Biochemist: The target is a zinc transporter from Clostridium, possibly just one domain of it: MNNNIDTNKHTHHHFDHDNTDNNNLNKDEKTLKILLDHWVEHNKSHEDNFNEWVEKCKLMNKEETAKYIVEAIEFMEKANEKLIEAKKHI

The starting nanobody, numbered sequentially along its chain, is: QVQLVESGGGLVRTGGSLRLSCAASGSGPETWITKWYRQAPGLQREWIATIWRKGEVDYASSVEGRFTGSRENEETVYLYLNNLEPEDTAVYYCEVKDLVTKESYWGQGTQVTVSS

This is the structural model for those sequences.
Amino acid sequence: MNNNIDTNKHTHHHFDHDNTDNNNLNKDEKTLKILLDHWVEHNKSHEDNFNEWVEKCKLMNKEETAKYIVEAIEFMEKANEKLIEAKKHI
Amino acid sequence: QVQLVESGGGLVRTGGSLRLSCAASGSGPETWITKWYRQAPGLQREWIATIWRKGEVDYASSVEGRFTGSRENEETVYLYLNNLEPEDTAVYYCEVKDLVTKESYWGQGTQVTVSS
């Protein structure tokens, strides 16, 4: 029984690269790199506003409010660190 | 004026361990976080770990599982370097950053040299 030994059946698998799929992935990778940088920069702009209001809260004797704003700033810095690391792994 | 002193660097063999410390000379506010960096000759400074206000630690993937950070108190943090490899040879720096004022303070660095 002549099974499975056919020179034509050992077709070379070309490393087919669907140009449409590859081009879409490459475009999306470039877009994501740009977005990650933008999101970090935007978050830093929000942190600047939060920092201003921490100082104002202290002047108003709103120490508990200031405490929670500082916690929010720290969470945003953690998020920024993750976005920076995400970019490195694209 | 805040001064930071890194210490604990030295010469070790491959597979060895070191403990680095970063100590501030004055009281820091609760808004401080500490970051560790390293710089090998001819390379850019590389972030390697962040020790957050309450002692949580995030690591760069290049050191995760081998390096361990901890906060001793508001003035002092440690970085434990385990299973050292020659590519870990660098000057190690700590940065203290105030999350509110955005001020950063840097130490002078401590040399780590890992021999084959």

Structural biologist: Every structure and binding outcome we discuss is a computational prediction, not a measurement.

Biochemist: What does R53N do?

Structural biologist: This mutant is expected to be a much weaker binder than the baseline, our best design so far. In the binder's CDR2, R53 holds the target's E74 through a salt bridge, packing and a backbone hydrogen bond. With asparagine, no reliable pose emerges, plausibly because it is too short and lacks the charge.

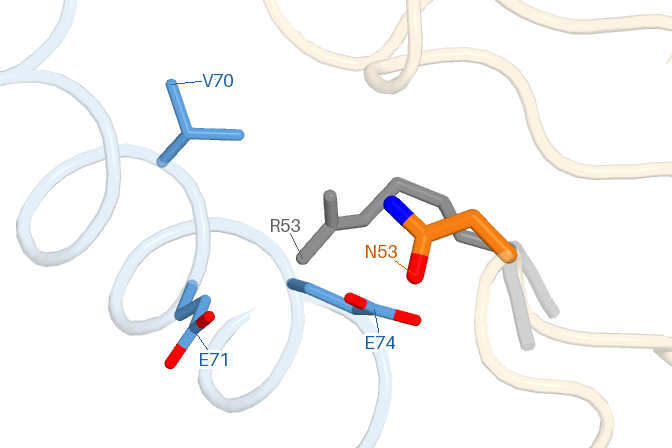
R53N near the target's V70, E71 and E74, with the old side chain gray, the new one orange and target residues blue. Here and below, any dashes link polar atoms that lie close in one sampled model; some don't hold up in repeat predictions, and the text doesn't count them.

Biochemist: And L99G, in CDR3?

Structural biologist: It scores far below the baseline. The binder's L99 rests against the target's E74 and E77, whose side chains have nonpolar stems despite their charged tips. Glycine removes that cover and may loosen the loop, and the complex becomes uncertain.

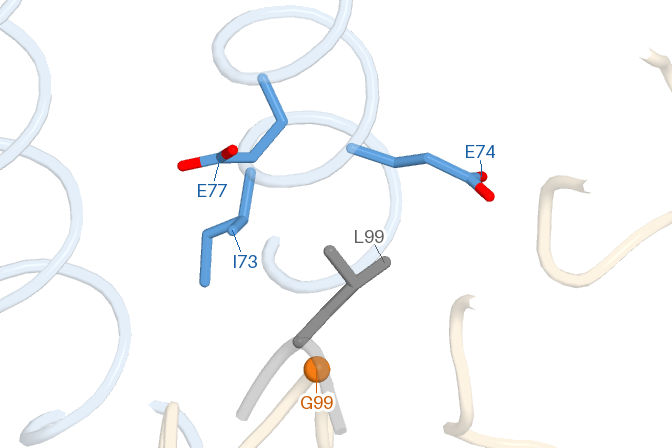
L99G beside the target's I73, E74 and E77.

Biochemist: What about W52Y, in CDR2?

Structural biologist: That swap is predicted to be deleterious. The tryptophan lies across the target's E74, E77 and K78. Tyrosine loses E77 but hydrogen-bonds to the target's E81. The binder's K35 also gains salt bridges to E77 and E81, and its T50 packs against E81. These gains apparently don't make up for the broader ring.

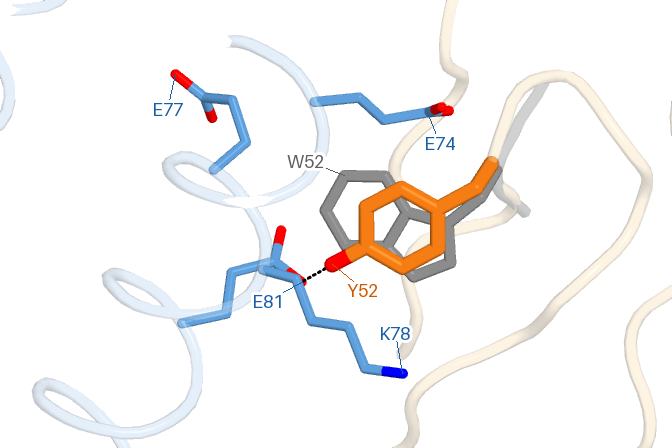
W52Y with the target's E74, E77, K78 and E81.

Biochemist: How does R53L fare?

Structural biologist: It is expected to be a weaker binder than the baseline, though the drop is smaller than with asparagine. Leucine keeps the packing and backbone hydrogen bond to the target's E74, losing only the salt bridge. That suggests both arginine's nonpolar stem and its charge contribute.

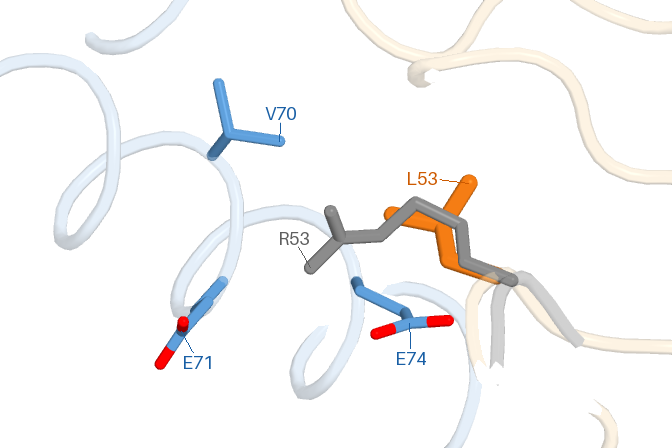
R53L near the target's V70, E71 and E74.

Biochemist: What happens with R53I+V100Y?

Structural biologist: The pair is predicted to be strongly deleterious, with no dependable placement on the target. Isoleucine cannot form a salt bridge with the target's E74. In CDR3, the binder's V100 touches the target's V54 and makes a backbone hydrogen bond to its N51, and tyrosine may be too bulky there. We can't apportion the loss between the swaps.

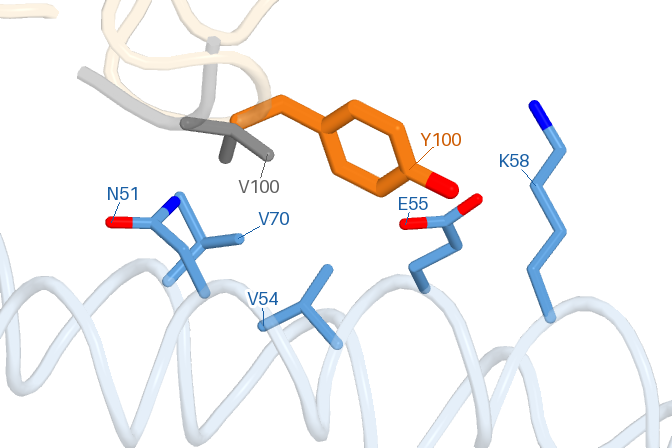
V100Y among the target's N51, V54, E55, K58 and V70.

Biochemist: And reversing a CDR2 charge with D58K?

Structural biologist: The mutant scores far below the baseline. The binder's D58 has mixed surroundings: a salt bridge to the target's K82, but a like charge nearby in E81. Lysine might seem to suit E81, yet the pose becomes unreliable. Perhaps a long, positive side chain fits poorly so close to K82.

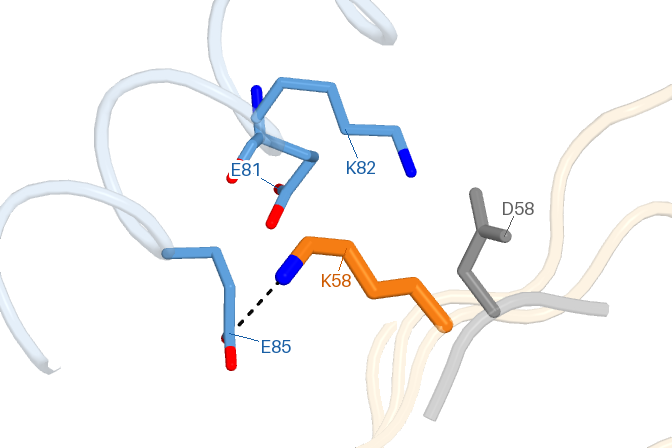
D58K beside the target's E81, K82 and E85.

Biochemist: What does R53G give?

Structural biologist: A much weaker binder is expected. Glycine has no side chain to pack against the target's E74 or pair with its charge. It could still offer a backbone hydrogen bond in principle, but no trustworthy complex is found.

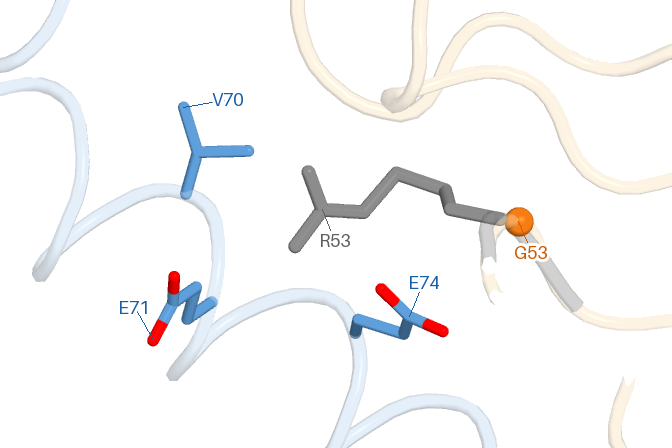
R53G near the target's V70, E71 and E74.

Biochemist: How about K97P, in CDR3?

Structural biologist: The swap is predicted to be highly deleterious, leaving the binding position unresolved. The binder's K97 forms a salt bridge with the target's E77. Proline removes the charge, but it also constrains the backbone and lacks an amide hydrogen, so a distorted loop could equally be responsible.

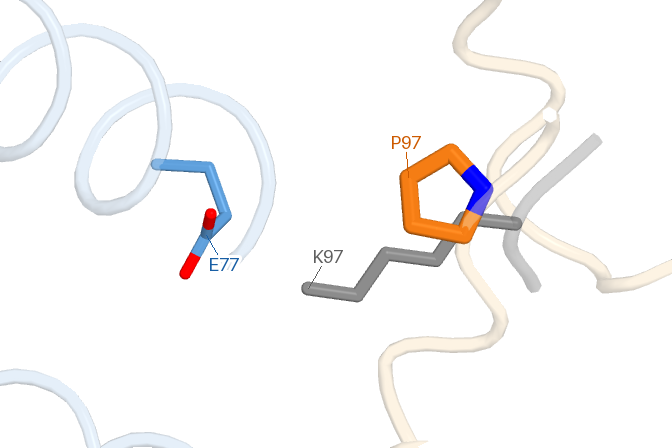
K97P beside the target's E77.

Biochemist: What comes of E56D+L99A?

Structural biologist: Together they score far below the baseline, without a convincing pose. In CDR2, the binder's E56 pairs with the target's K78, and aspartate keeps the charge with less reach. Alanine at binder position 99 offers little to cover the target's E74 and E77. Either shortening could matter.

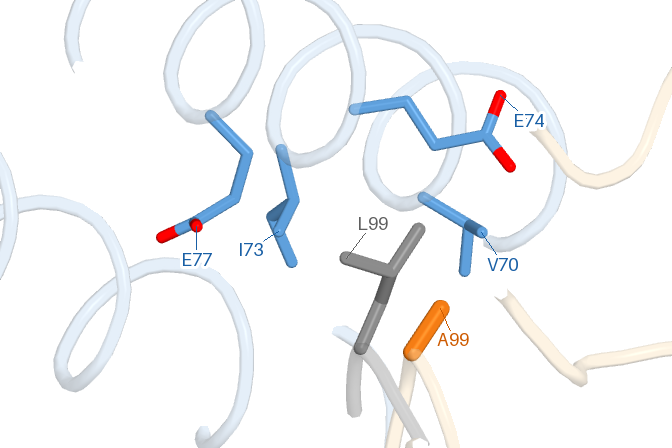
L99A with the target's V70, I73, E74 and E77.

Biochemist: And E56N+D58N?

Structural biologist: This mutant is expected to be a far weaker binder. The two acidic CDR2 residues form salt bridges with the target's K78 and K82, respectively. Asparagines can form neither, and the docking becomes uncertain. Easing repulsion from the target's E81 seems not to compensate, but neither swap can be blamed alone.

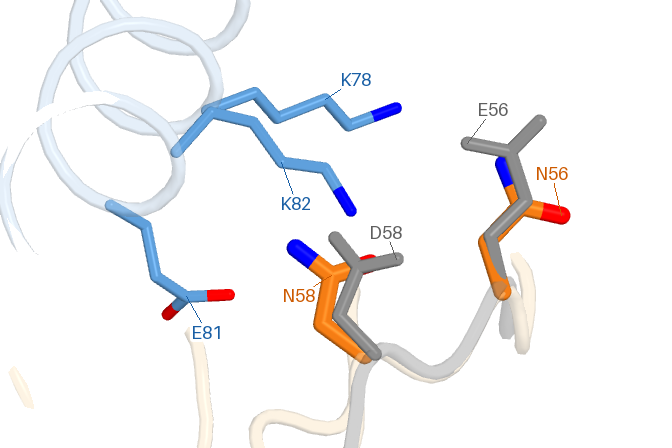
E56N+D58N laid onto the earlier design's pose, with the target's K78, E81 and K82.

Biochemist: What about the binder's K54Y, also in CDR2?

Structural biologist: It scores below the baseline. The lysine only grazes the target's E71, and tyrosine merely brushes E71 and E74, so the contacts don't explain the drop. A positive charge near these glutamates may help from a distance.

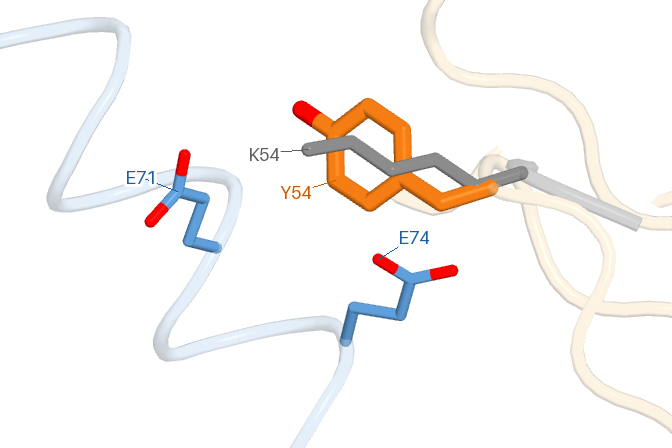
K54Y near the target's E71 and E74.

Biochemist: How does R53H+V100N turn out?

Structural biologist: The prediction is strongly deleterious, with no settled pose. Histidine is shorter than arginine and mostly uncharged, a poor stand-in opposite the target's E74. Asparagine puts a polar group where valine meets the target's nonpolar V54. Both are plausible costs that this mutant can't separate.

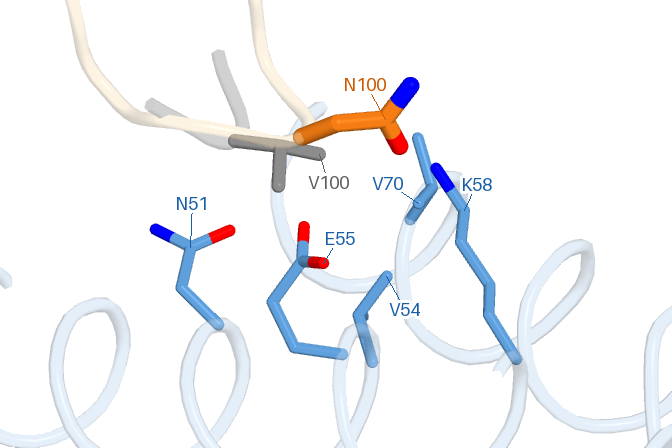
V100N among the target's N51, V54, E55, K58 and V70.

Biochemist: And L99M+K102I, both in CDR3?

Structural biologist: We expect a much weaker binder. Methionine is more flexible than the leucine lying against the target's E74 and E77, while isoleucine cannot make the lysine's salt bridges to the target's E47 and D48. The complex is no longer well defined, and either swap could contribute.

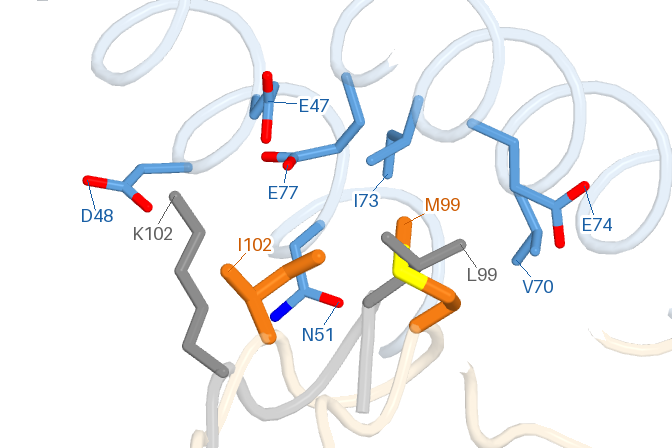
L99M+K102I with the target's E47, D48, N51, V70, I73, E74 and E77.

Biochemist: What does P29A+K35R do, in CDR1?

Structural biologist: It scores above the baseline and takes its place, so both swaps carry forward. Binder position 29 makes no lasting target contact with either residue. K35 only skims the target's E81, whereas arginine forms salt bridges to E77 and E81. The binder's W52 gains packing with the target's E81, L99 with I73, and V100 with V70, though V100 loses its backbone hydrogen bond to N51.

Biochemist: Can we credit the arginine?

Structural biologist: Its broad, charged tip suits two neighboring glutamates, so it is the natural suspect. But neither swap appears alone, and removing proline could alter the loop.

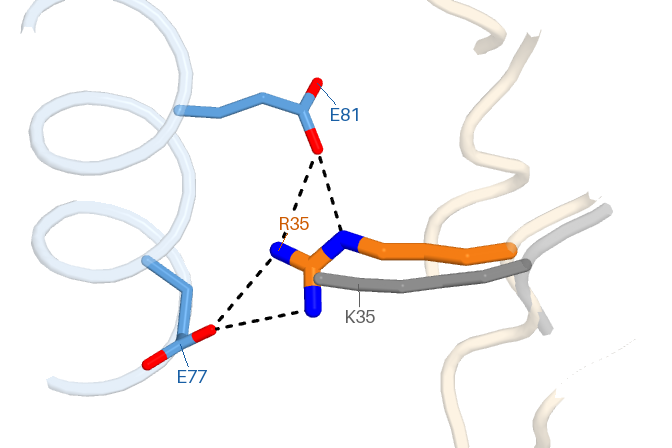
K35R with the target's E77 and E81.

Biochemist: What does R53G do on this baseline?

Structural biologist: Again it is predicted to be strongly deleterious. The binder's R53 still grips the target's E74 in the same three ways, and with glycine the pose is unreliable. The CDR1 swaps don't appear to make that side chain dispensable.

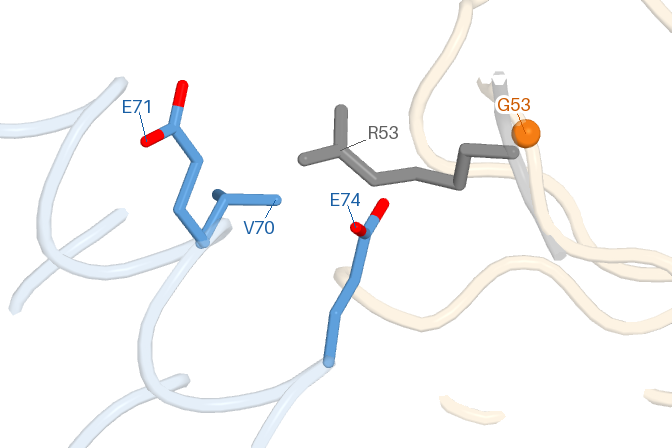
R53G near the target's V70, E71 and E74.

Biochemist: How about D58S?

Structural biologist: This mutant is expected to be a stronger binder and becomes the baseline. By this stage, the binder's D58 sits near the target's negative E81 and no longer shows a salt bridge to K82. Small, neutral serine replaces the repulsion with a hydrogen bond to E81. That probably outweighs the losses: the binder's R35 and W52 give up their contacts with E81, and L99 loses its packing against the target's E77.

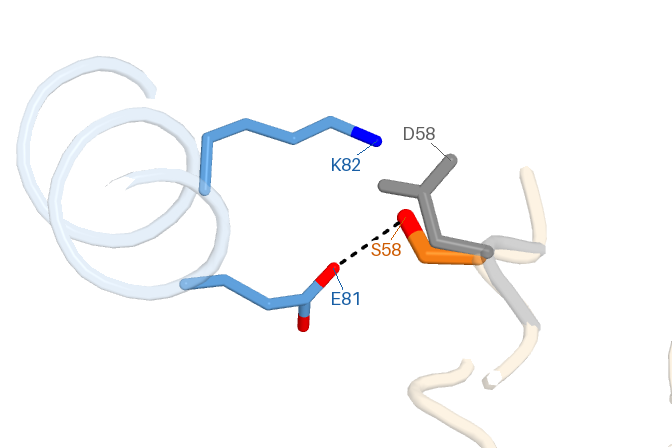
D58S beside the target's E81 and K82.

Biochemist: And E30D, in CDR1?

Structural biologist: It is predicted to be neutral, so the baseline stays. Neither residue makes a persistent contact with the target, and the charge is the same, which fits the lack of change.

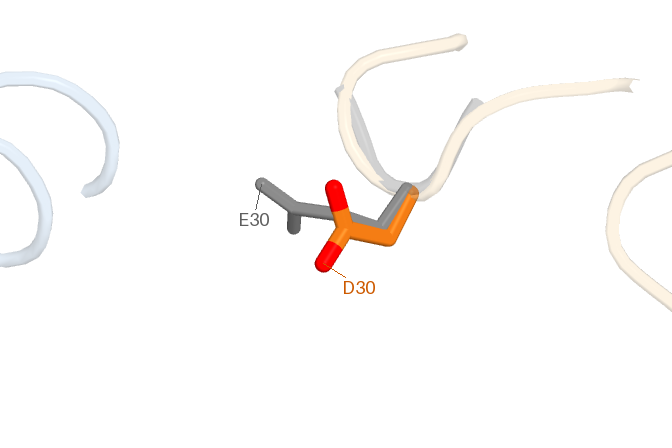
E30D, with no target residue close enough to be drawn.

Biochemist: Which design is best overall?

Structural biologist: The one carrying P29A+K35R+D58S, which scores far above the starting nanobody and has a confidently predicted interface: QVQLVESGGGLVRTGGSLRLSCAASGSGAETWITRWYRQAPGLQREWIATIWRKGEVSYASSVEGRFTGSRENEETVYLYLNNLEPEDTAVYYCEVKDLVTKESYWGQGTQVTVSS

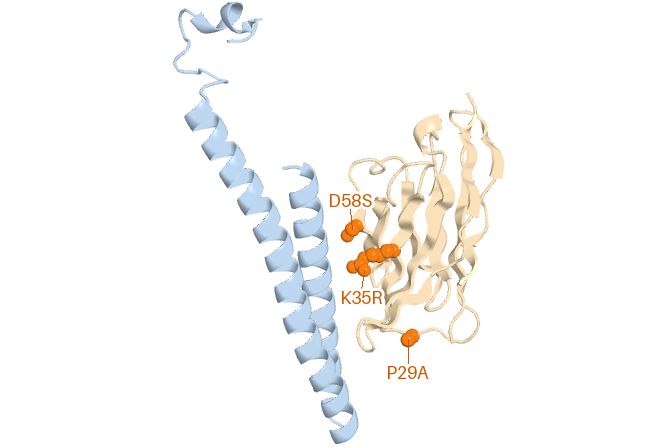
The whole final complex, with the target pale blue, the binder pale orange and the side chains that differ from the start as orange spheres.

Biochemist: So what does this target want from a binder?

Structural biologist: The predictions favor matching the charges on its helical surface while covering the nonpolar patches. The clearest preferences are the binder's R53, long and positive against the target's E74, the broad W52 ring across E74, E77 and K78, and the nonpolar L99 against I73 and E74.

Around these, the favored design pairs the binder's R35, E56 and K102 with the target's E77, K78 and D48, respectively, and sets V100 against the target's V54 and V70. Those binder positions change only in combinations, so their individual importance is less certain. The target's E81 suits small hydroxyl side chains, the binder's S58 and T50. The framework W47 covers the target's E81 and E85, although it and T50 are never varied.

The predictions disfavor shrinking the binder's W52 or L99, replacing R53 with a shorter, uncharged residue, and putting proline at 97 or tyrosine at 54. At binder position 58, they favor a small, neutral hydrogen-bonding side chain over either the acidic aspartate or the long, positive lysine.